The target is a DUF5069 domain-containing protein from Planctomycetota.

Target sequence: MPRRQLRERFEALARTWRNECRFSSSMTEIAMHPAYQQIIGMGRDAVEFLLQELDRQPDHWFWALCAITGEDPVPPEDKGDLAAMAKVWLHWGKEHHYV

Starting minibinder sequence: LARRGLRLRGRPRARYDLKPLRRAVEKARAAGQEEAAEELEKLFYKLMYRYSELPPEYVEAYKEALKIEDFKEKVKRFREILEELEEEEKEDAQ

In silico complex, binder last:
Amino acid sequence: MPRRQLRERFEALARTWRNECRFSSSMTEIAMHPAYQQIIGMGRDAVEFLLQELDRQPDHWFWALCAITGEDPVPPEDKGDLAAMAKVWLHWGKEHHYV
Amino acid sequence: LARRGLRLRGRPRARYDLKPLRRAVEKARAAGQEEAAEELEKLFYKLMYRYSELPPEYVEAYKEALKIEDFKEKVKRFREILEELEEEEKEDAQ
């Protein structure tokens, strides 16, 4: 699939997820949403797009990144600090050549 | 309280409802209390990502903190609860 089509698919899924989950208070509800699951299903093709979204605006993308990459670089003390978690993942993205 | 001598690791834990805290964030924001809203939102995410289950005495402390009407005092009480949780985690890691 061409990269522009991958970006368009990601953006449509992210928009759907945001519209339906913006007031959720449960990480399970957020992560189990069909659009969120389809972003995970894009696999490593979504990693750069997820990192770009974290750079633009911190959001609940950390579960998707962990699920796709199999890694969790965020230290326990940073969990729940969305800005700190985003910085950790953006640094990870640079080290692994996604950004 | 009687938690002295007990650690987080050895105590039963329960899920609890974070929706009231999310609503408190929105109420503070609607009231123009933006600093309190931001602090409550940080606390909400910390509980969601790190403390989604808690020992019963912390669940009760959480519920009592929600009853505080003044947004700044509510933030202060939640910070105290989280500081105690974090200290107990450090002790459990020893």

All structures described here, and all judgements of whether a mutation strengthens, weakens or preserves binding, are computed rather than measured.

## Design 1: K19T

Modelled in complex with the target, the K19T variant seems to bind much like its parent, the starting design. Lys19, in the binder's first helix, only grazes target Ser25, whereas threonine hydrogen-bonds to it through both backbone and side chain. The added bonds bring no evident benefit, and Lys19 is retained.

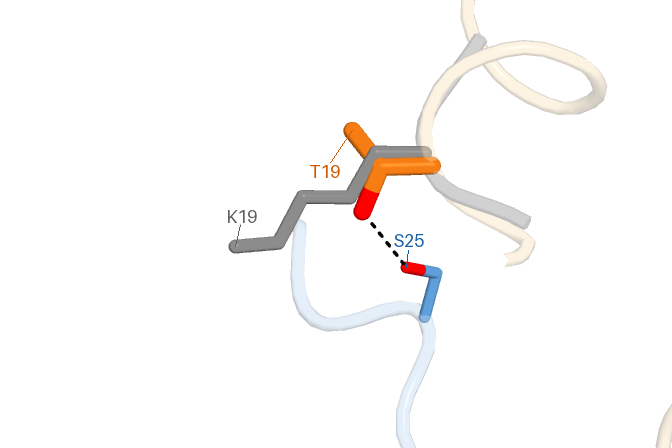
K19T beside target Ser25, with the old side chain in gray, the new one in orange and the target in blue. Dashes in these pictures mark polar contacts in a single prediction; the text counts only contacts that most of the models share.

## Design 2: Y49K

With Y49K, predicted binding goes down. Tyr49, in the binder's second helix, nestles against target Met27, His60, Phe62, Gly80, Leu82 and Met85 and hydrogen-bonds to His60. The lysine variant cannot be placed reliably on the target, plausibly because a flexible, charged chain is a poor substitute for a ring in this largely hydrophobic site.

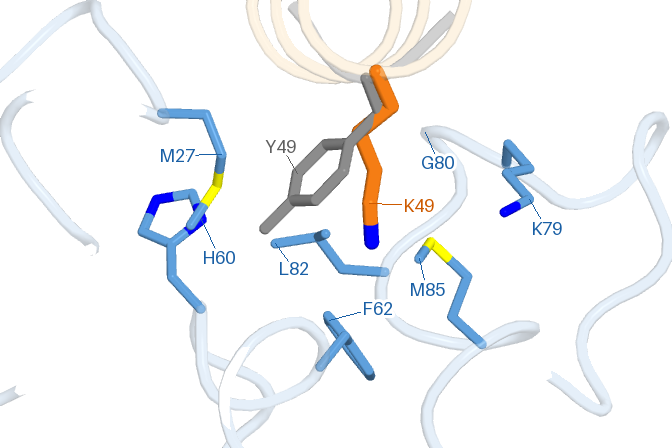
Y49K laid onto the parent's pose, among target residues including Met27, His60, Phe62 and Leu82.

## Design 3: F44W

Under F44W, the modelled affinity moves downward. Phe44 of the binder's second helix rests against target Ser25, and with tryptophan there no dependable binding mode emerges. The larger indole may be difficult to accommodate beside this serine-rich target loop.

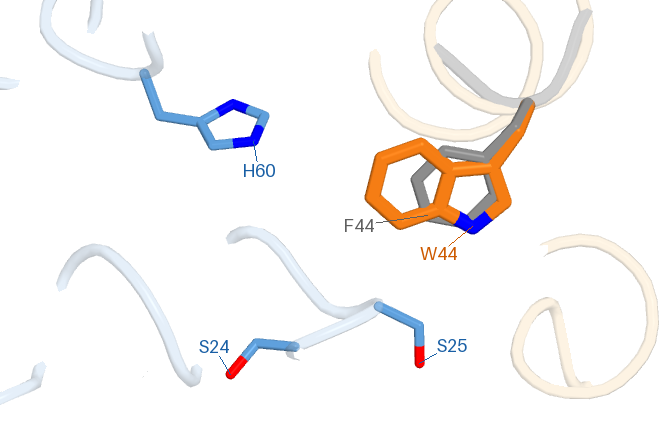
F44W superimposed on the parent's pose, near target Ser24, Ser25 and His60.

## Design 4: Y49W

The prediction flags Y49W as a possible loss of affinity. The defined contacts of binder Tyr49 give way to an uncertain pose. Aromatic character alone therefore appears insufficient: tryptophan is bulkier and lacks the hydroxyl with which tyrosine can bond to target His60. The starting design remains the parent.

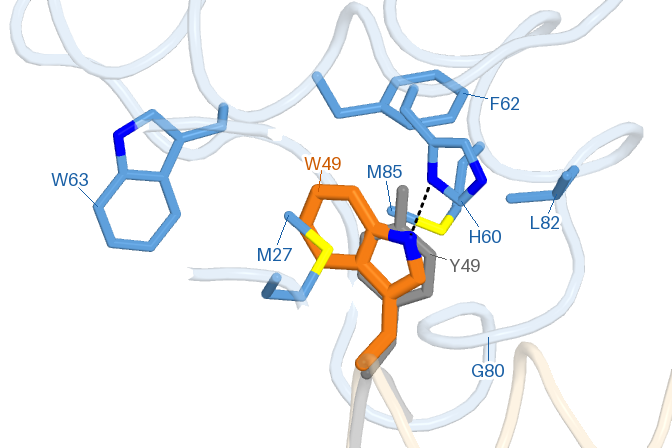
Y49W among target residues including Met27, His60, Phe62 and Trp63.

## Design 5: R50V

Against the target, the R50V form is predicted to perform better than the parent. Arg50, in the binder's second helix, hydrogen-bonds to the backbone of target Pro76; valine gives up that bond and lies against target Lys79. Binder Met48 also gains contacts with target Met27 and His60.

A compact nonpolar group may suit the aliphatic stem of Lys79 while removing a positive charge from its vicinity, although the added Met48 packing could also contribute. R50V is carried forward in the new parent.

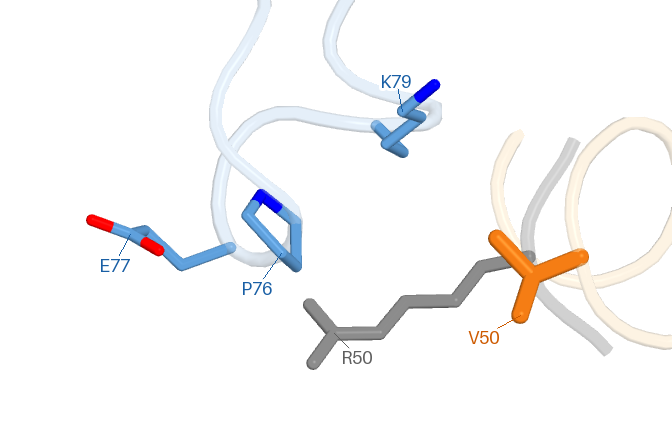
R50V with target Pro76, Glu77 and Lys79.

## Design 6: V50I

The V50I variant is seemingly a weaker binder in the model. Where binder Val50 meets target Lys79, isoleucine leaves the complex without a trustworthy arrangement. Both residues are nonpolar and β-branched, which suggests little room for the extra carbon.

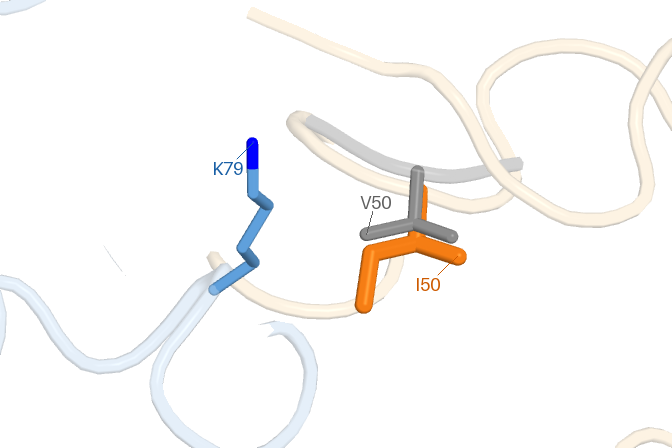
V50I beside target Lys79.

## Design 7: L6R

With L6R, computed binding stays about level. Position 6 lies in a binder loop, and neither leucine nor arginine keeps a persistent contact with the target. This probably explains why the added charge matters so little, and the mutation is not kept.

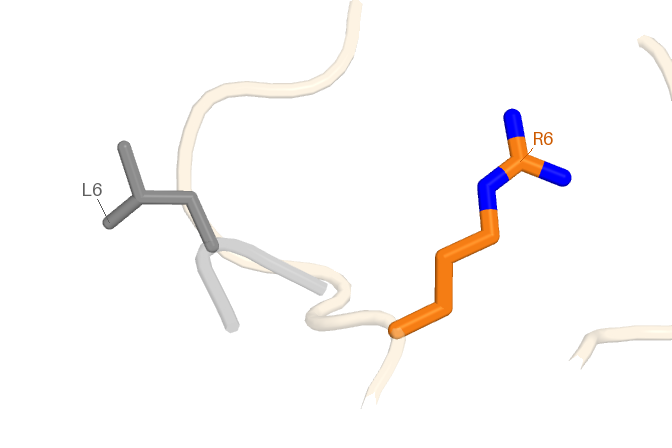
L6R, with the parent laid onto the new pose and no target residue near enough to be drawn.

## Design 8: L18E

Under L18E, predicted affinity falls sharply. Leu18, in the binder's first helix, makes only glancing contact with target Ser25, yet the glutamate variant has no reliable docked position. So light a contact does not explain the size of the loss. Leucine may instead support the binder's own helical packing, which a carboxylate would disturb.

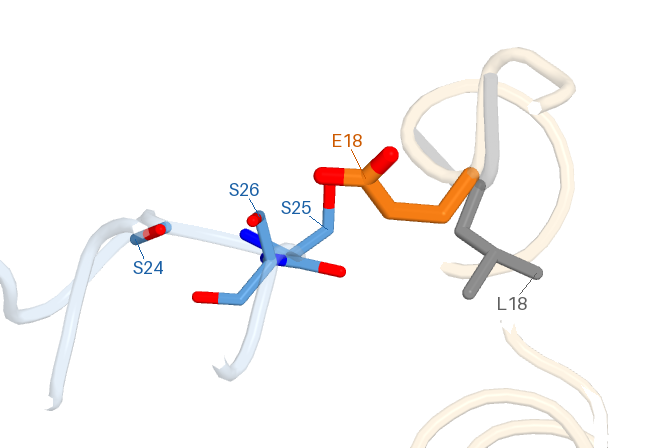
L18E laid onto the parent's pose, near target Ser24, Ser25 and Ser26.

## Design 9: K19R

K19R registers as possibly neutral for modelled affinity. Arginine preserves the positive charge and, like binder Lys19, merely brushes target Ser25. Together with K19T, this points to a tolerant position, and the parent is unchanged.

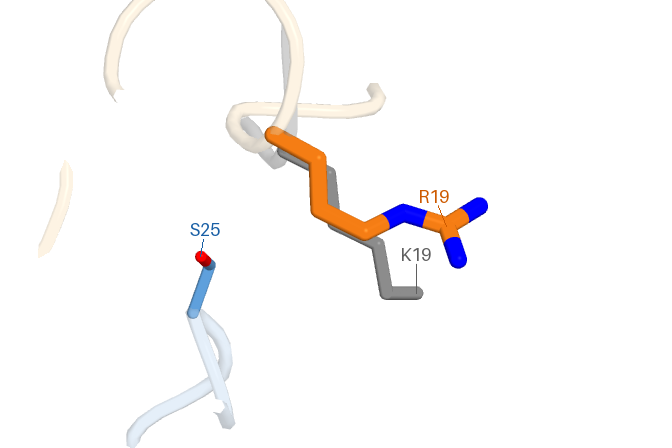
K19R beside target Ser25.

## Design 10: K46Y

The K46Y form is expected to bind on a par with the parent. Lys46, in the binder's second helix, hydrogen-bonds to the backbone of target Lys79, whereas tyrosine leans against that residue. Binder Lys42 gains packing with target Gly80 and Asp81, and a salt bridge to the latter. Meanwhile, binder Met48 loses its packing with target Ser26, as does binder Tyr49 with target His60 and Gly80. These gains and losses may cancel, and Lys46 stays.

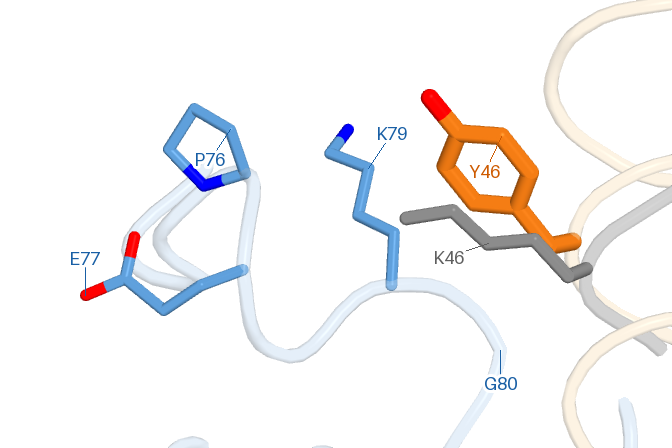
K46Y with target Pro76, Glu77, Lys79 and Gly80.

## Design 11: L18F

Modelled with the target, the L18F variant appears to bind more weakly. The marginal contact between binder Leu18 and target Ser25 is replaced by an ill-defined complex. Since phenylalanine and glutamate both fare worse, the position probably depends on leucine's size and shape as well as its hydrophobicity.

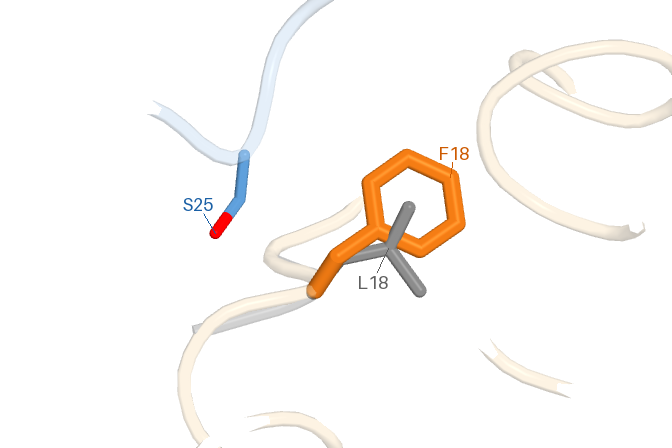
L18F beside target Ser25.

## Design 12: V50A

Predicted binding declines with V50A. No convincing pose is obtained, and alanine may be too short to reproduce the contact of binder Val50 with target Lys79. Read alongside V50I, the result suggests a narrow size preference centred on valine.

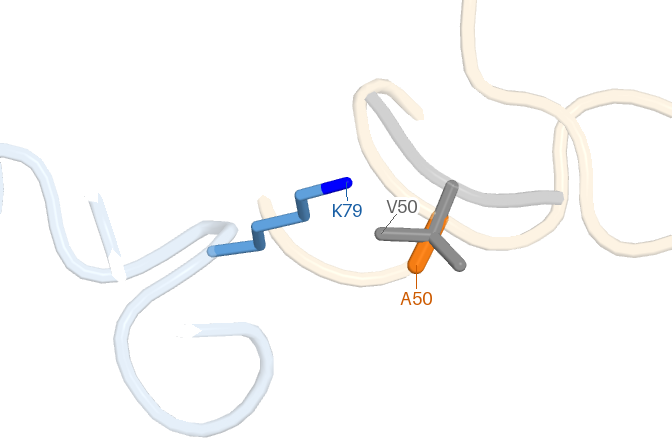
V50A beside target Lys79.

## Design 13: Y49W on the R50V parent

Under Y49W, now in the presence of Val50, computed affinity drops steeply. Binder Tyr49 still occupies its hydrophobic site and bonds to target His60 in this parent, while the tryptophan variant again lacks a settled position. The neighbouring valine evidently does not make the larger ring acceptable.

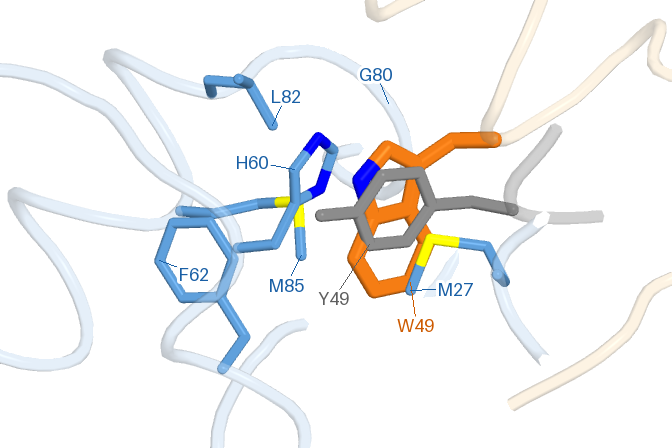
Y49W on the R50V parent, among target residues including Met27, His60, Phe62 and Met85.

## Design 14: Y49R

The prediction flags Y49R as a potentially large affinity loss. The packing of binder Tyr49 and its bond to target His60 give way to a complex that cannot be modelled with confidence. Arginine has a planar, hydrogen-bonding head, but like lysine it would bring charge into mostly nonpolar surroundings. Tyrosine seems to combine size, neutrality and bonding geometry as none of the tested replacements does.

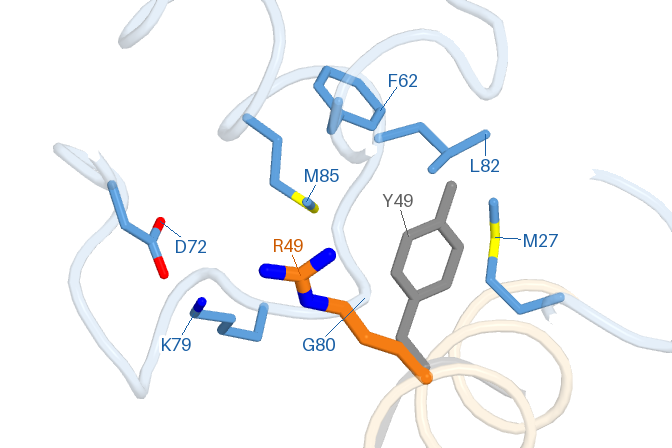
Y49R laid onto the parent's pose, among target residues including Met27, Phe62, Asp72 and Leu82.

## Design 15: R15H

The R15H form performs about as well as the parent in the prediction. Arg15, in a binder loop, skims target Ser26 and Thr28, and histidine makes no lasting contact. These peripheral contacts appear dispensable, but the mutation offers no clear gain and is not adopted.

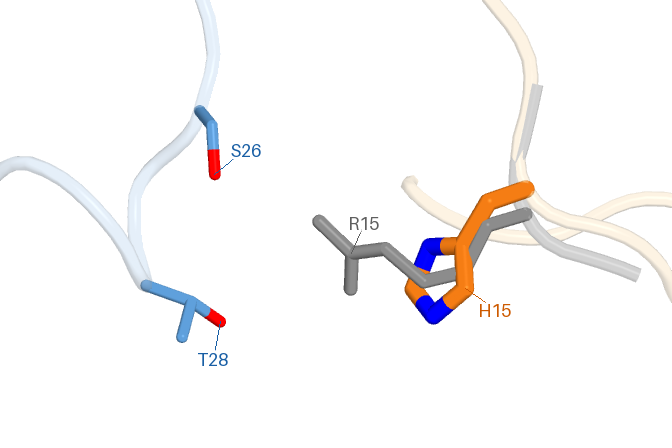
R15H near target Ser26 and Thr28.

## Design 16: F44L

The F44L variant, modelled in complex with the target, is seemingly a much stronger binder. Whereas binder Phe44 presses against target Ser25, leucine scarcely reaches it. In the binder's first helix, Lys19 gains a backbone hydrogen bond to that serine, and Glu26 comes to rest on target Phe23. In the second, Tyr45 loses its packing with target Gly80, and Met48 with target His60.

Tryptophan, phenylalanine and leucine thus fare progressively better as the side chain shrinks. One interpretation is that reduced bulk lets the target loop settle against the first helix. F44L is retained.

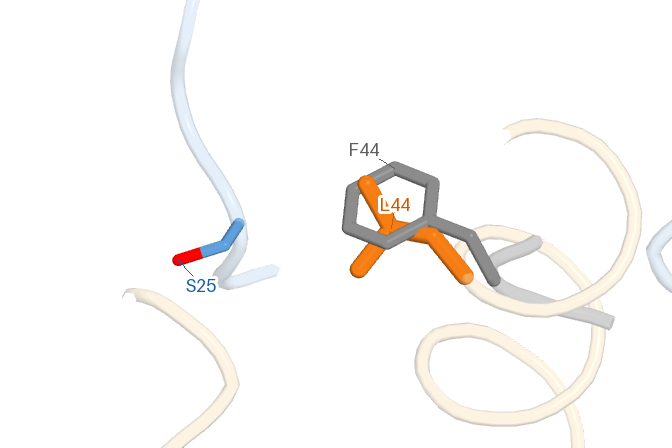
F44L beside target Ser25.

## The resulting binder

The best design overall is F44L/R50V, which is predicted to bind far better than the starting design, through a confidently modelled interface.

Final sequence: LARRGLRLRGRPRARYDLKPLRRAVEKARAAGQEEAAEELEKLLYKLMYVYSELPPEYVEAYKEALKIEDFKEKVKRFREILEELEEEEKEDAQ

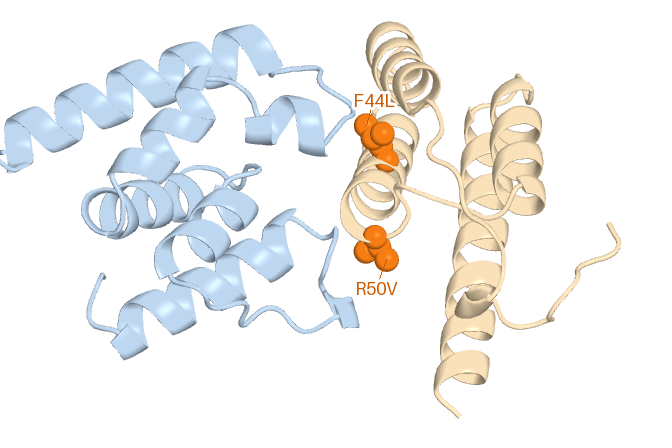
The whole final complex, with the target in pale blue, the binder in pale orange and the F44L/R50V side chains as orange spheres.

## What the target asks of a binder

The predictions favor an interface built around tyrosine at binder position 49, lying against target Met27, Phe62, Gly80, Leu82 and Met85 while both packing with and bonding to His60. The rest of the second helix supports it: Tyr45 contacts target His60 and Leu82, Met48 covers target Ser25 to Met27, and Lys46 bonds to the backbone of target Lys79. From the first helix, binder Lys19 bonds through its backbone to target Ser25, binder Arg22 bonds to the backbone of target Phe23 and Ser24, and both Arg22 and binder Glu26 lie against Phe23.

Among the side chains tested, the models prefer valine at binder position 50 and leucine at 44 and 18, while positions 6, 15, 19 and 46 accept the substitutions tried without clear benefit. They disfavor a positive charge or a larger ring at 49, aromatic bulk at 44, glutamate or phenylalanine at 18, and side chains larger or smaller than valine at 50. On this surface, predicted binding appears to gain more from a close fit in size than from simply adding hydrogen bonds or hydrophobic bulk.